# Shaping a minibinder against a Micromonospora histidine kinase

A tryptophan on a β-strand marks the binding site on this histidine kinase from Micromonospora. Arginines flank it, the strand runs into a proline-bearing loop, and a short helix lies alongside. All structures and binding outcomes described here are computed predictions, and none comes from an assay.

Target sequence: MGRLERWRRVARAGPRVGGALRSALLRVLRRDGQPAGPAPSLTRLDALIDEFAAGQPVRWRVGGQPRPLPGAVDVAAYRFIQEALTGACRHAPGAAVAVRLRYDPAGLTVEVRGDGPPVPAAGLRARAESVGGRFHAGPGPEGGWLLRAELPAPEDEPDLS

Starting binder, 86 residues: DPTLKKFKKIKKAIQKAYLKLVEEAAEEEGADASISFEEDEELDELNFSVYMEVEPGSKLGKTFSIYYAALKELAEKKAKYLRENQ

In the starting model, the binder's second strand pairs with the target, with backbone hydrogen bonds joining binder V50, M52 and V54 to target G64, V62 and W60. The binder's second helix covers the neighboring surface, while its first helix reaches target L21 and L25. Each variant makes one or two swaps in the working design, meaning the best binder so far, and is compared with it.

## Variant 1: Y67->K

Binder Y67, in the second helix, rests against target P66 and hydrogen-bonds to its backbone. The interface after Y67->K is predicted to be far less stable, and the swap is dropped. The variant cannot be placed reliably on the target, so its contacts are unknown. A flexible, charged lysine is probably a poor substitute for an aromatic ring lying against proline.

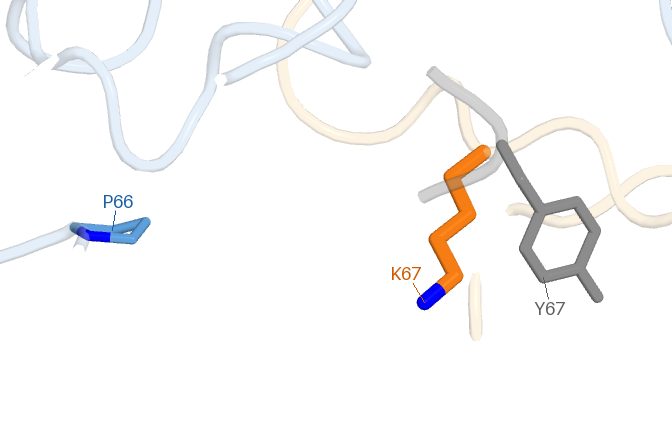
Y67->K beside target P66, with the old side chain gray, the new one orange and the target blue. Only one of the repeated predictions is pictured each time, with dashes for its possible hydrogen bonds; only those that persist from model to model count as bonds in the text.

## Variant 2: F48->N

Binder F48, in the second strand, lies against target Q65 and P66, and its backbone hydrogen-bonds to Q65. In the model, F48->N renders the binder less sticky toward the target, so F48 stays. Asparagine keeps both Q65 interactions but loses P66. The pose shifts, and binder Y67 loses its hydrogen bond to that proline. The small polar side chain likely leaves this loop less well covered.

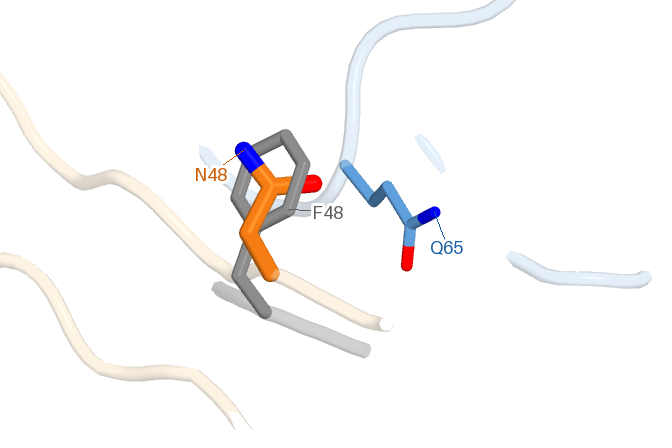
F48->N near target Q65, with the old binder overlaid on the new pose.

## Variant 3: I10->L

Binder I10, in the first helix, has no lasting contact with the target. Evaluating I10->L suggests essentially unchanged binding, and the starting sequence remains the working design. Leucine grazes target L21 in a shifted pose, probably too lightly to matter.

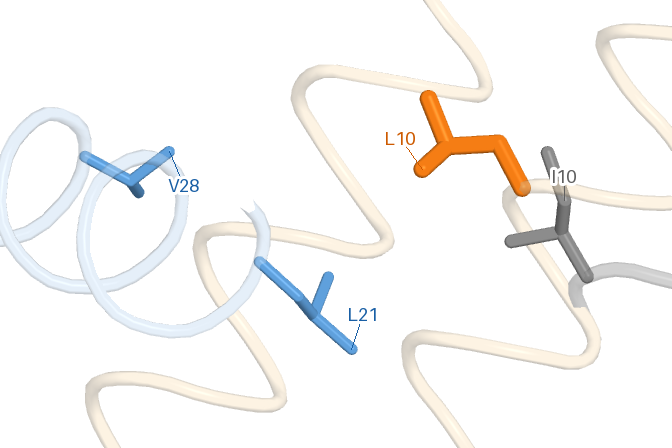
I10->L with target L21 and V28.

## Variant 4: Y51->E + I66->A

Binder Y51, in the second strand, leans on target R61, while binder I66, in the second helix, has no steady partner. Y51->E + I66->A likely makes a tighter binder, and this variant becomes the working design.

The new E51 forms salt bridges with target R61, R100 and R102, and A66 meets target L29. The pose shifts, and binder E53 no longer nestles against R61. A carboxylate suits this cluster of positive charges, which offers a plausible explanation. However, the smaller alanine may also let the helix settle differently, and neither swap is tested alone.

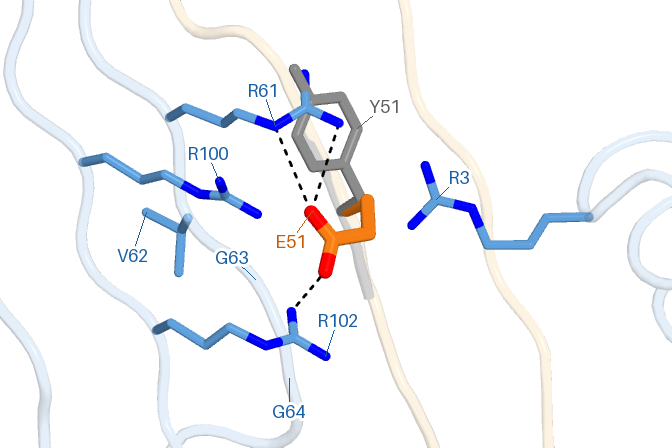
Y51->E among target residues including R61, R100 and R102, with the old binder overlaid on the new pose.

## Variant 5: S34->D

Binder S34, in the first strand, only brushes target R3 and W7. With S34->D, the binder is expected to bind about as strongly, so the swap is not kept. Aspartate finds no steady partner, although binder F37 reaches target W7 as the pose moves. A nearby arginine apparently does not guarantee a salt bridge.

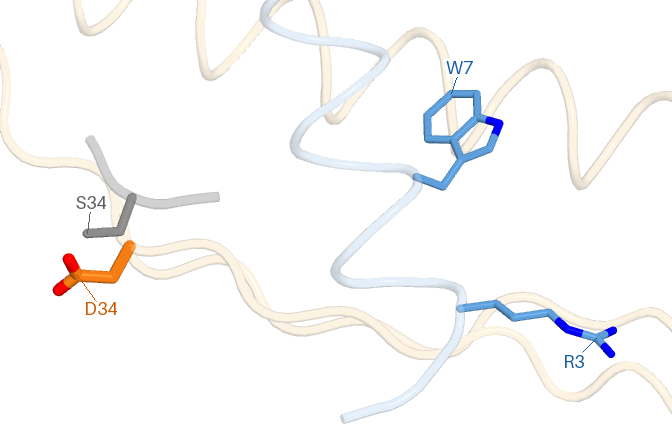
S34->D with target R3 and W7.

## Variant 6: I35->W

Binder I35, also in the first strand, sits against target W7. After I35->W, the modelled interface is plausibly as stable as before, and I35 stays. The tryptophan contacts target P15 instead. Binder K20 gains contact with target V17, while binder F64 loses target Y103. The larger ring seems to trade contacts without a net benefit.

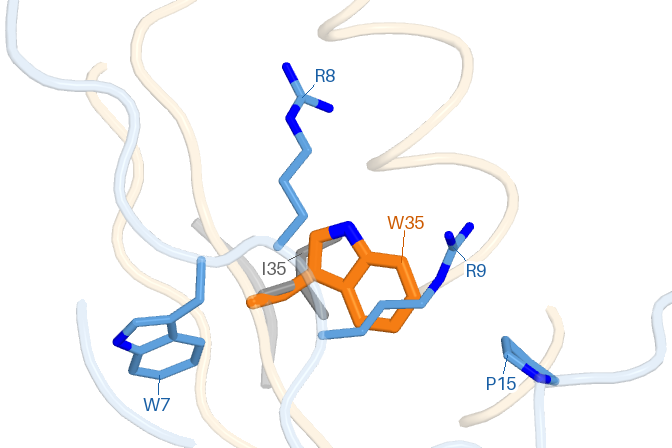
I35->W with target W7, R8, R9 and P15.

## Variant 7: A69->G + A75->L

In the second helix, binder A69 touches target T43 and binder A75 touches target P68. A69->G + A75->L leaves the binder no more or less sticky in the prediction, so both alanines remain. Glycine scarcely reaches T43, whereas leucine holds P68 and adds target L160. A gain from leucine could offset a loss from glycine, which tends to destabilize helices, but both swaps could equally be neutral.

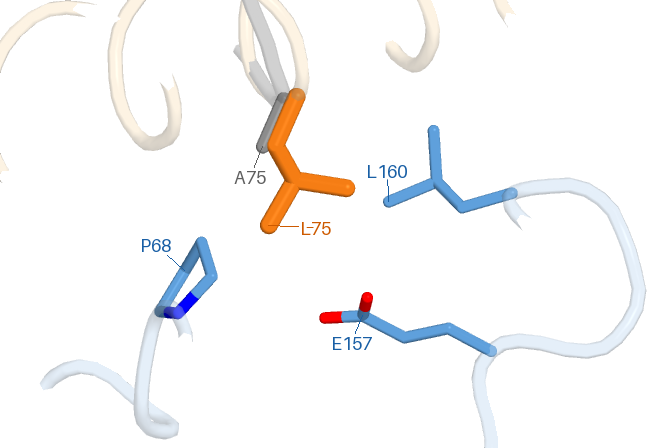
A75->L with target P68, E157 and L160.

## Variant 8: Q15->R + V50->I

Binder Q15, in the first helix, skims target Q65, and binder V50 pairs through its backbone with target G64. Assessing Q15->R + V50->I suggests little change in binding, and neither swap is carried forward. Isoleucine keeps the pairing and reaches target P66, while arginine lightly touches target Q65 and E155. In the shifted pose, binder E23 gains a salt bridge to target R9, but binder K72 loses its hydrogen bond to target S41. These changes may roughly cancel.

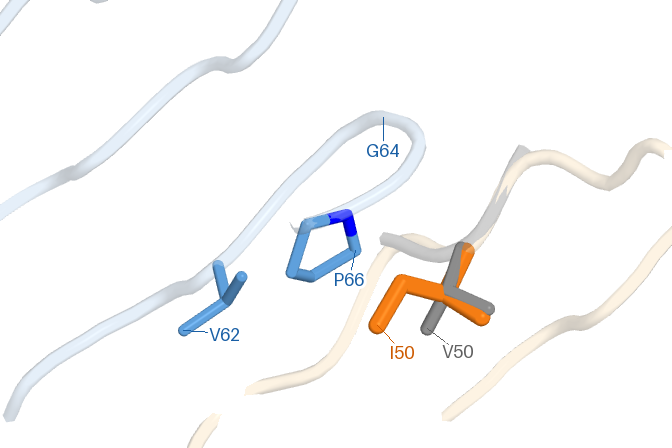
V50->I with target V62, G64 and P66.

## Variant 9: V54->I

Binder V54, in the second strand, meets target W60 through both backbone hydrogen bonding and side-chain packing. V54->I likely makes the binder neither tighter nor looser, so valine stays. Isoleucine preserves both interactions and adds target V62, while binder L21 gains contact with target L25. Either β-branched residue appears to serve the strand pairing.

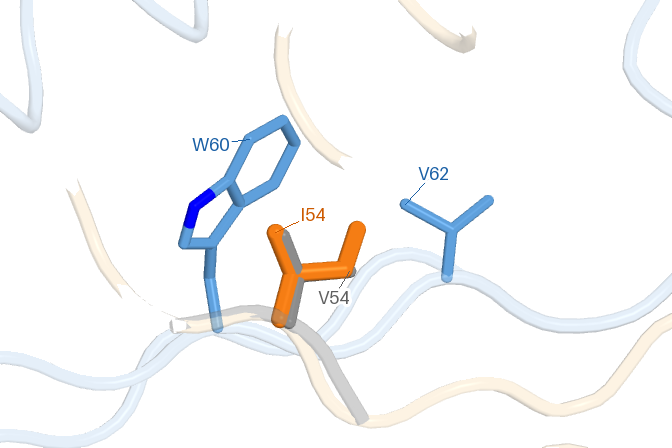
V54->I with target W60 and V62.

## Variant 10: K20->Q

Binder K20, in the first helix, makes glancing contact with target P15. If the binder carries K20->Q, it is predicted to bind about as strongly, and the swap is set aside. Glutamine just reaches target R22, and binder L21 again meets target L25. Exchanging one marginal contact for another probably matters little.

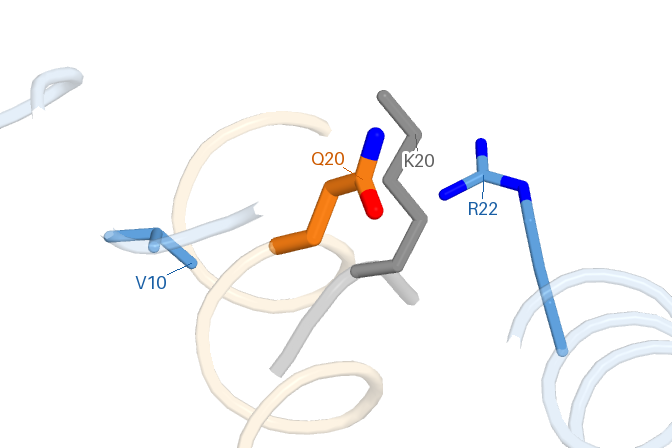
K20->Q with target V10 and R22.

## Variant 11: K16->Y

Binder K16, a helical turn earlier, grazes target V17. The computed interface after K16->Y is about as stable as before, so lysine is retained. Tyrosine only brushes target A13 and V17, and presumably buries too little of its ring to help.

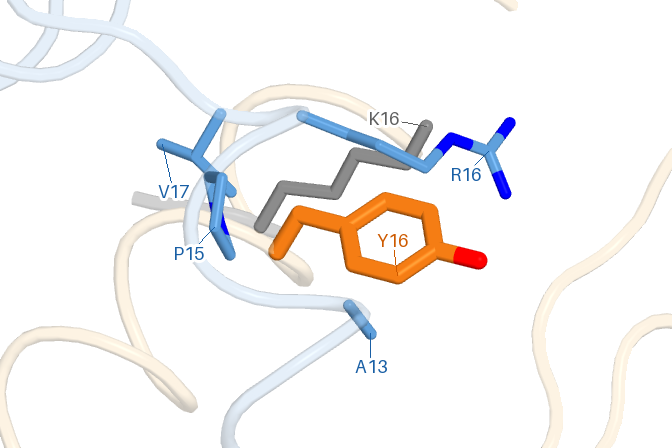
K16->Y with target A13, P15, R16 and V17.

## Variant 12: A69->E

Binder A69 rests on target T43 from the second helix. As modelled, A69->E renders the binder no more or less sticky, and the working design stands. Glutamate keeps the T43 contact in a shifted pose but gains no salt bridge. Together with the glycine in variant 7, this suggests a tolerant position.

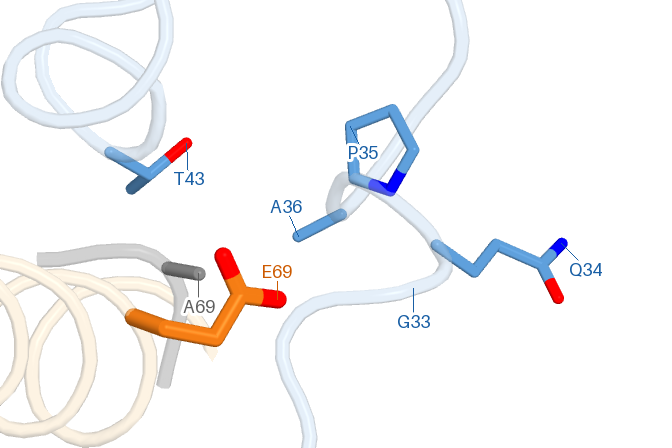
A69->E with target T43 and the stretch from G33 to A36.

## Variant 13: I35->F

Binder I35, which contacts target W7, now receives a different aromatic side chain. The calculation for I35->F suggests unchanged binding, and the swap is not adopted. Phenylalanine has no persistent target contact. Binder V50 gains target P66, while binder K72 and A75 lose target S41 and P68, respectively. Since isoleucine, tryptophan and phenylalanine fare alike here, the W7 contact appears dispensable.

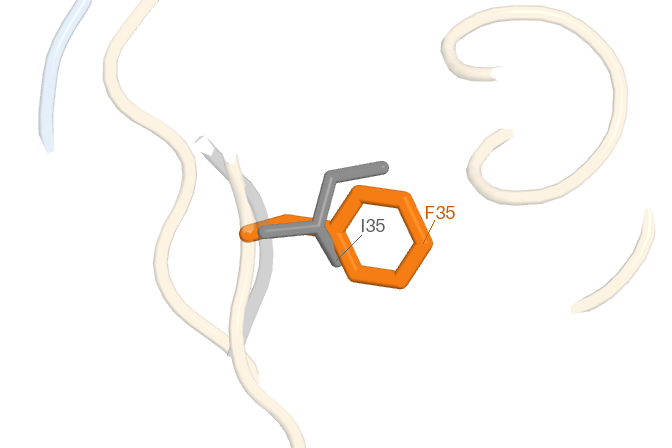
I35->F with the old binder overlaid on the new pose and no target residue close enough to draw.

## Variant 14: F64->Y

Binder F64, in the second helix, sits in a pocket formed by target L45, W60, V62, P66 and Y103. F64->Y likely makes a tighter binder than the working design, and the swap is carried forward.

Tyrosine keeps all these packing partners and adds a hydrogen bond to target Y103. The pose shifts, and binder A75 loses contact with target P68. Because the two side chains differ only by a hydroxyl, the gain plausibly comes from reaching a polar partner while the ring still fills the hydrophobic pocket.

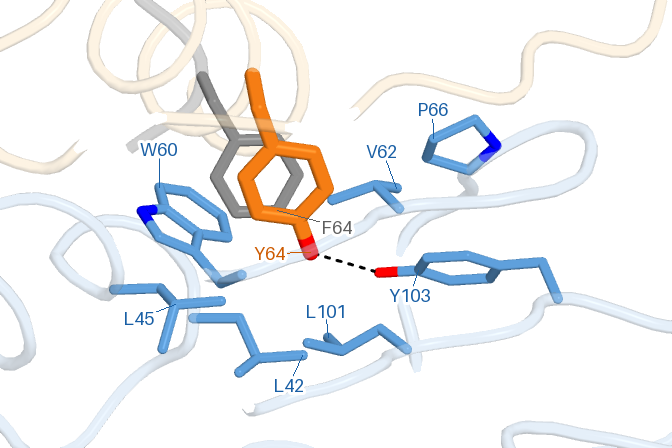
F64->Y among target residues including L45, W60, V62, P66 and Y103.

## Variant 15: T63->L

The adjacent binder residue, T63, makes no steady contact with the target. With T63->L, the binder is expected to hold on about as strongly, so threonine stays. Leucine skims target L29, while binder Y18 loses contact with target P66. The added hydrophobic surface seems to find little to cover.

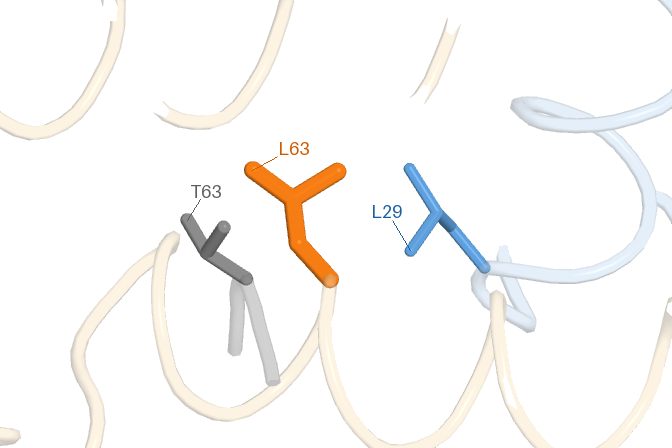
T63->L with target L29.

## Variant 16: E23->K

Binder E23, in the first helix, has no consistent target partner in the working design. The predicted interface after E23->K is plausibly as stable as before, and the swap is left out. The pose shifts, but lysine also stays unengaged, which may explain why reversing the charge has so little effect.

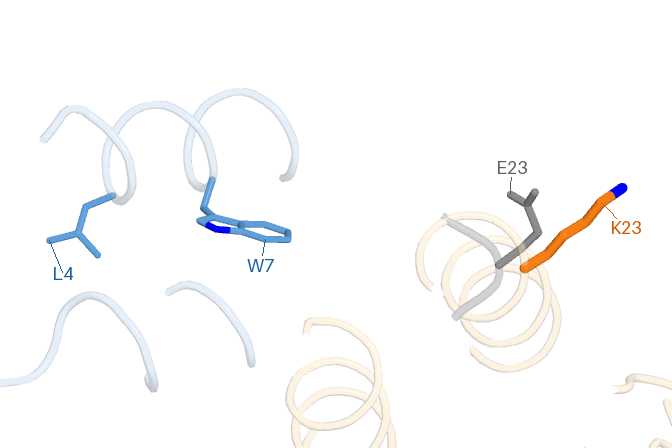
E23->K with target L4 and W7.

## Variant 17: F37->Q

Binder F37, in the first strand, lacks a lasting target contact. In the model, F37->Q leaves the binder about equally sticky, and phenylalanine is retained. Glutamine finds no partner in the shifted pose either, so this position probably contributes little to the interface.

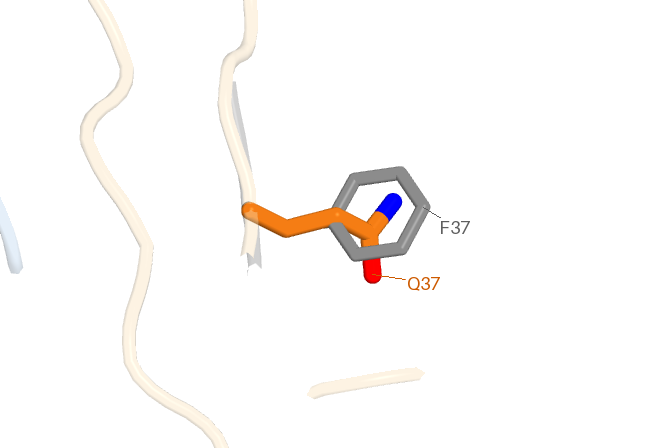
F37->Q with the old binder overlaid on the new pose and no target residue near enough to show.

## The final design and what the target wants

The best design is variant 14, which carries Y51->E + F64->Y + I66->A and is predicted to bind far better than the start, with a confidently modelled interface.

Final sequence: DPTLKKFKKIKKAIQKAYLKLVEEAAEEEGADASISFEEDEELDELNFSVEMEVEPGSKLGKTYSAYYAALKELAEKKAKYLRENQ

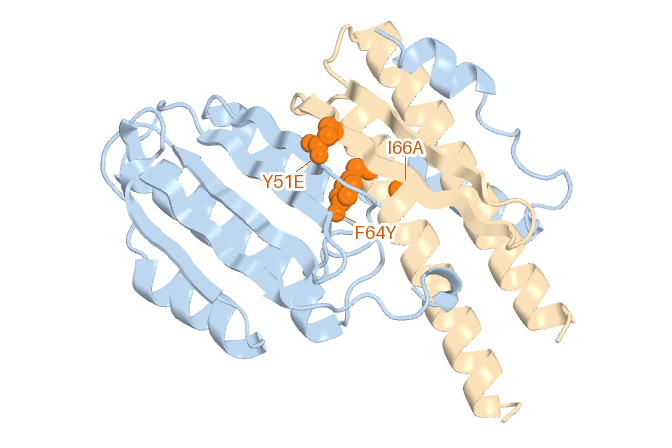
The final complex, with the target pale blue, the binder pale orange and the side chains that differ from the start as orange spheres.

The predictions favor a binder that lays a strand along target W60 to G64, using the backbones of binder positions 50, 52 and 54. Valine or isoleucine appears acceptable at 50 and 54. Acidic side chains suit the arginines alongside: binder E51 pairs with target R61, R100 and R102, and binder E53 with target R59 and R61. The evidence for E51 is shared with binder A66, which finally rests on target V28.

They also favor aromatic side chains around target P66. Binder position 64 prefers tyrosine to phenylalanine, plausibly because it both fills the pocket and hydrogen-bonds to target Y103, while binder F48 and Y67 cover the proline. Further along, binder Y68 lies against target L42, T43, R67 and P68, and binder K72 pairs with target D74, although no variant tests either position.

The swaps to avoid, on these predictions, are those that replace the rings at binder positions 48 and especially 67 with small polar or flexible charged side chains. Added bulk or altered charge at the loosely engaged positions of the first helix and first strand offers little expected benefit.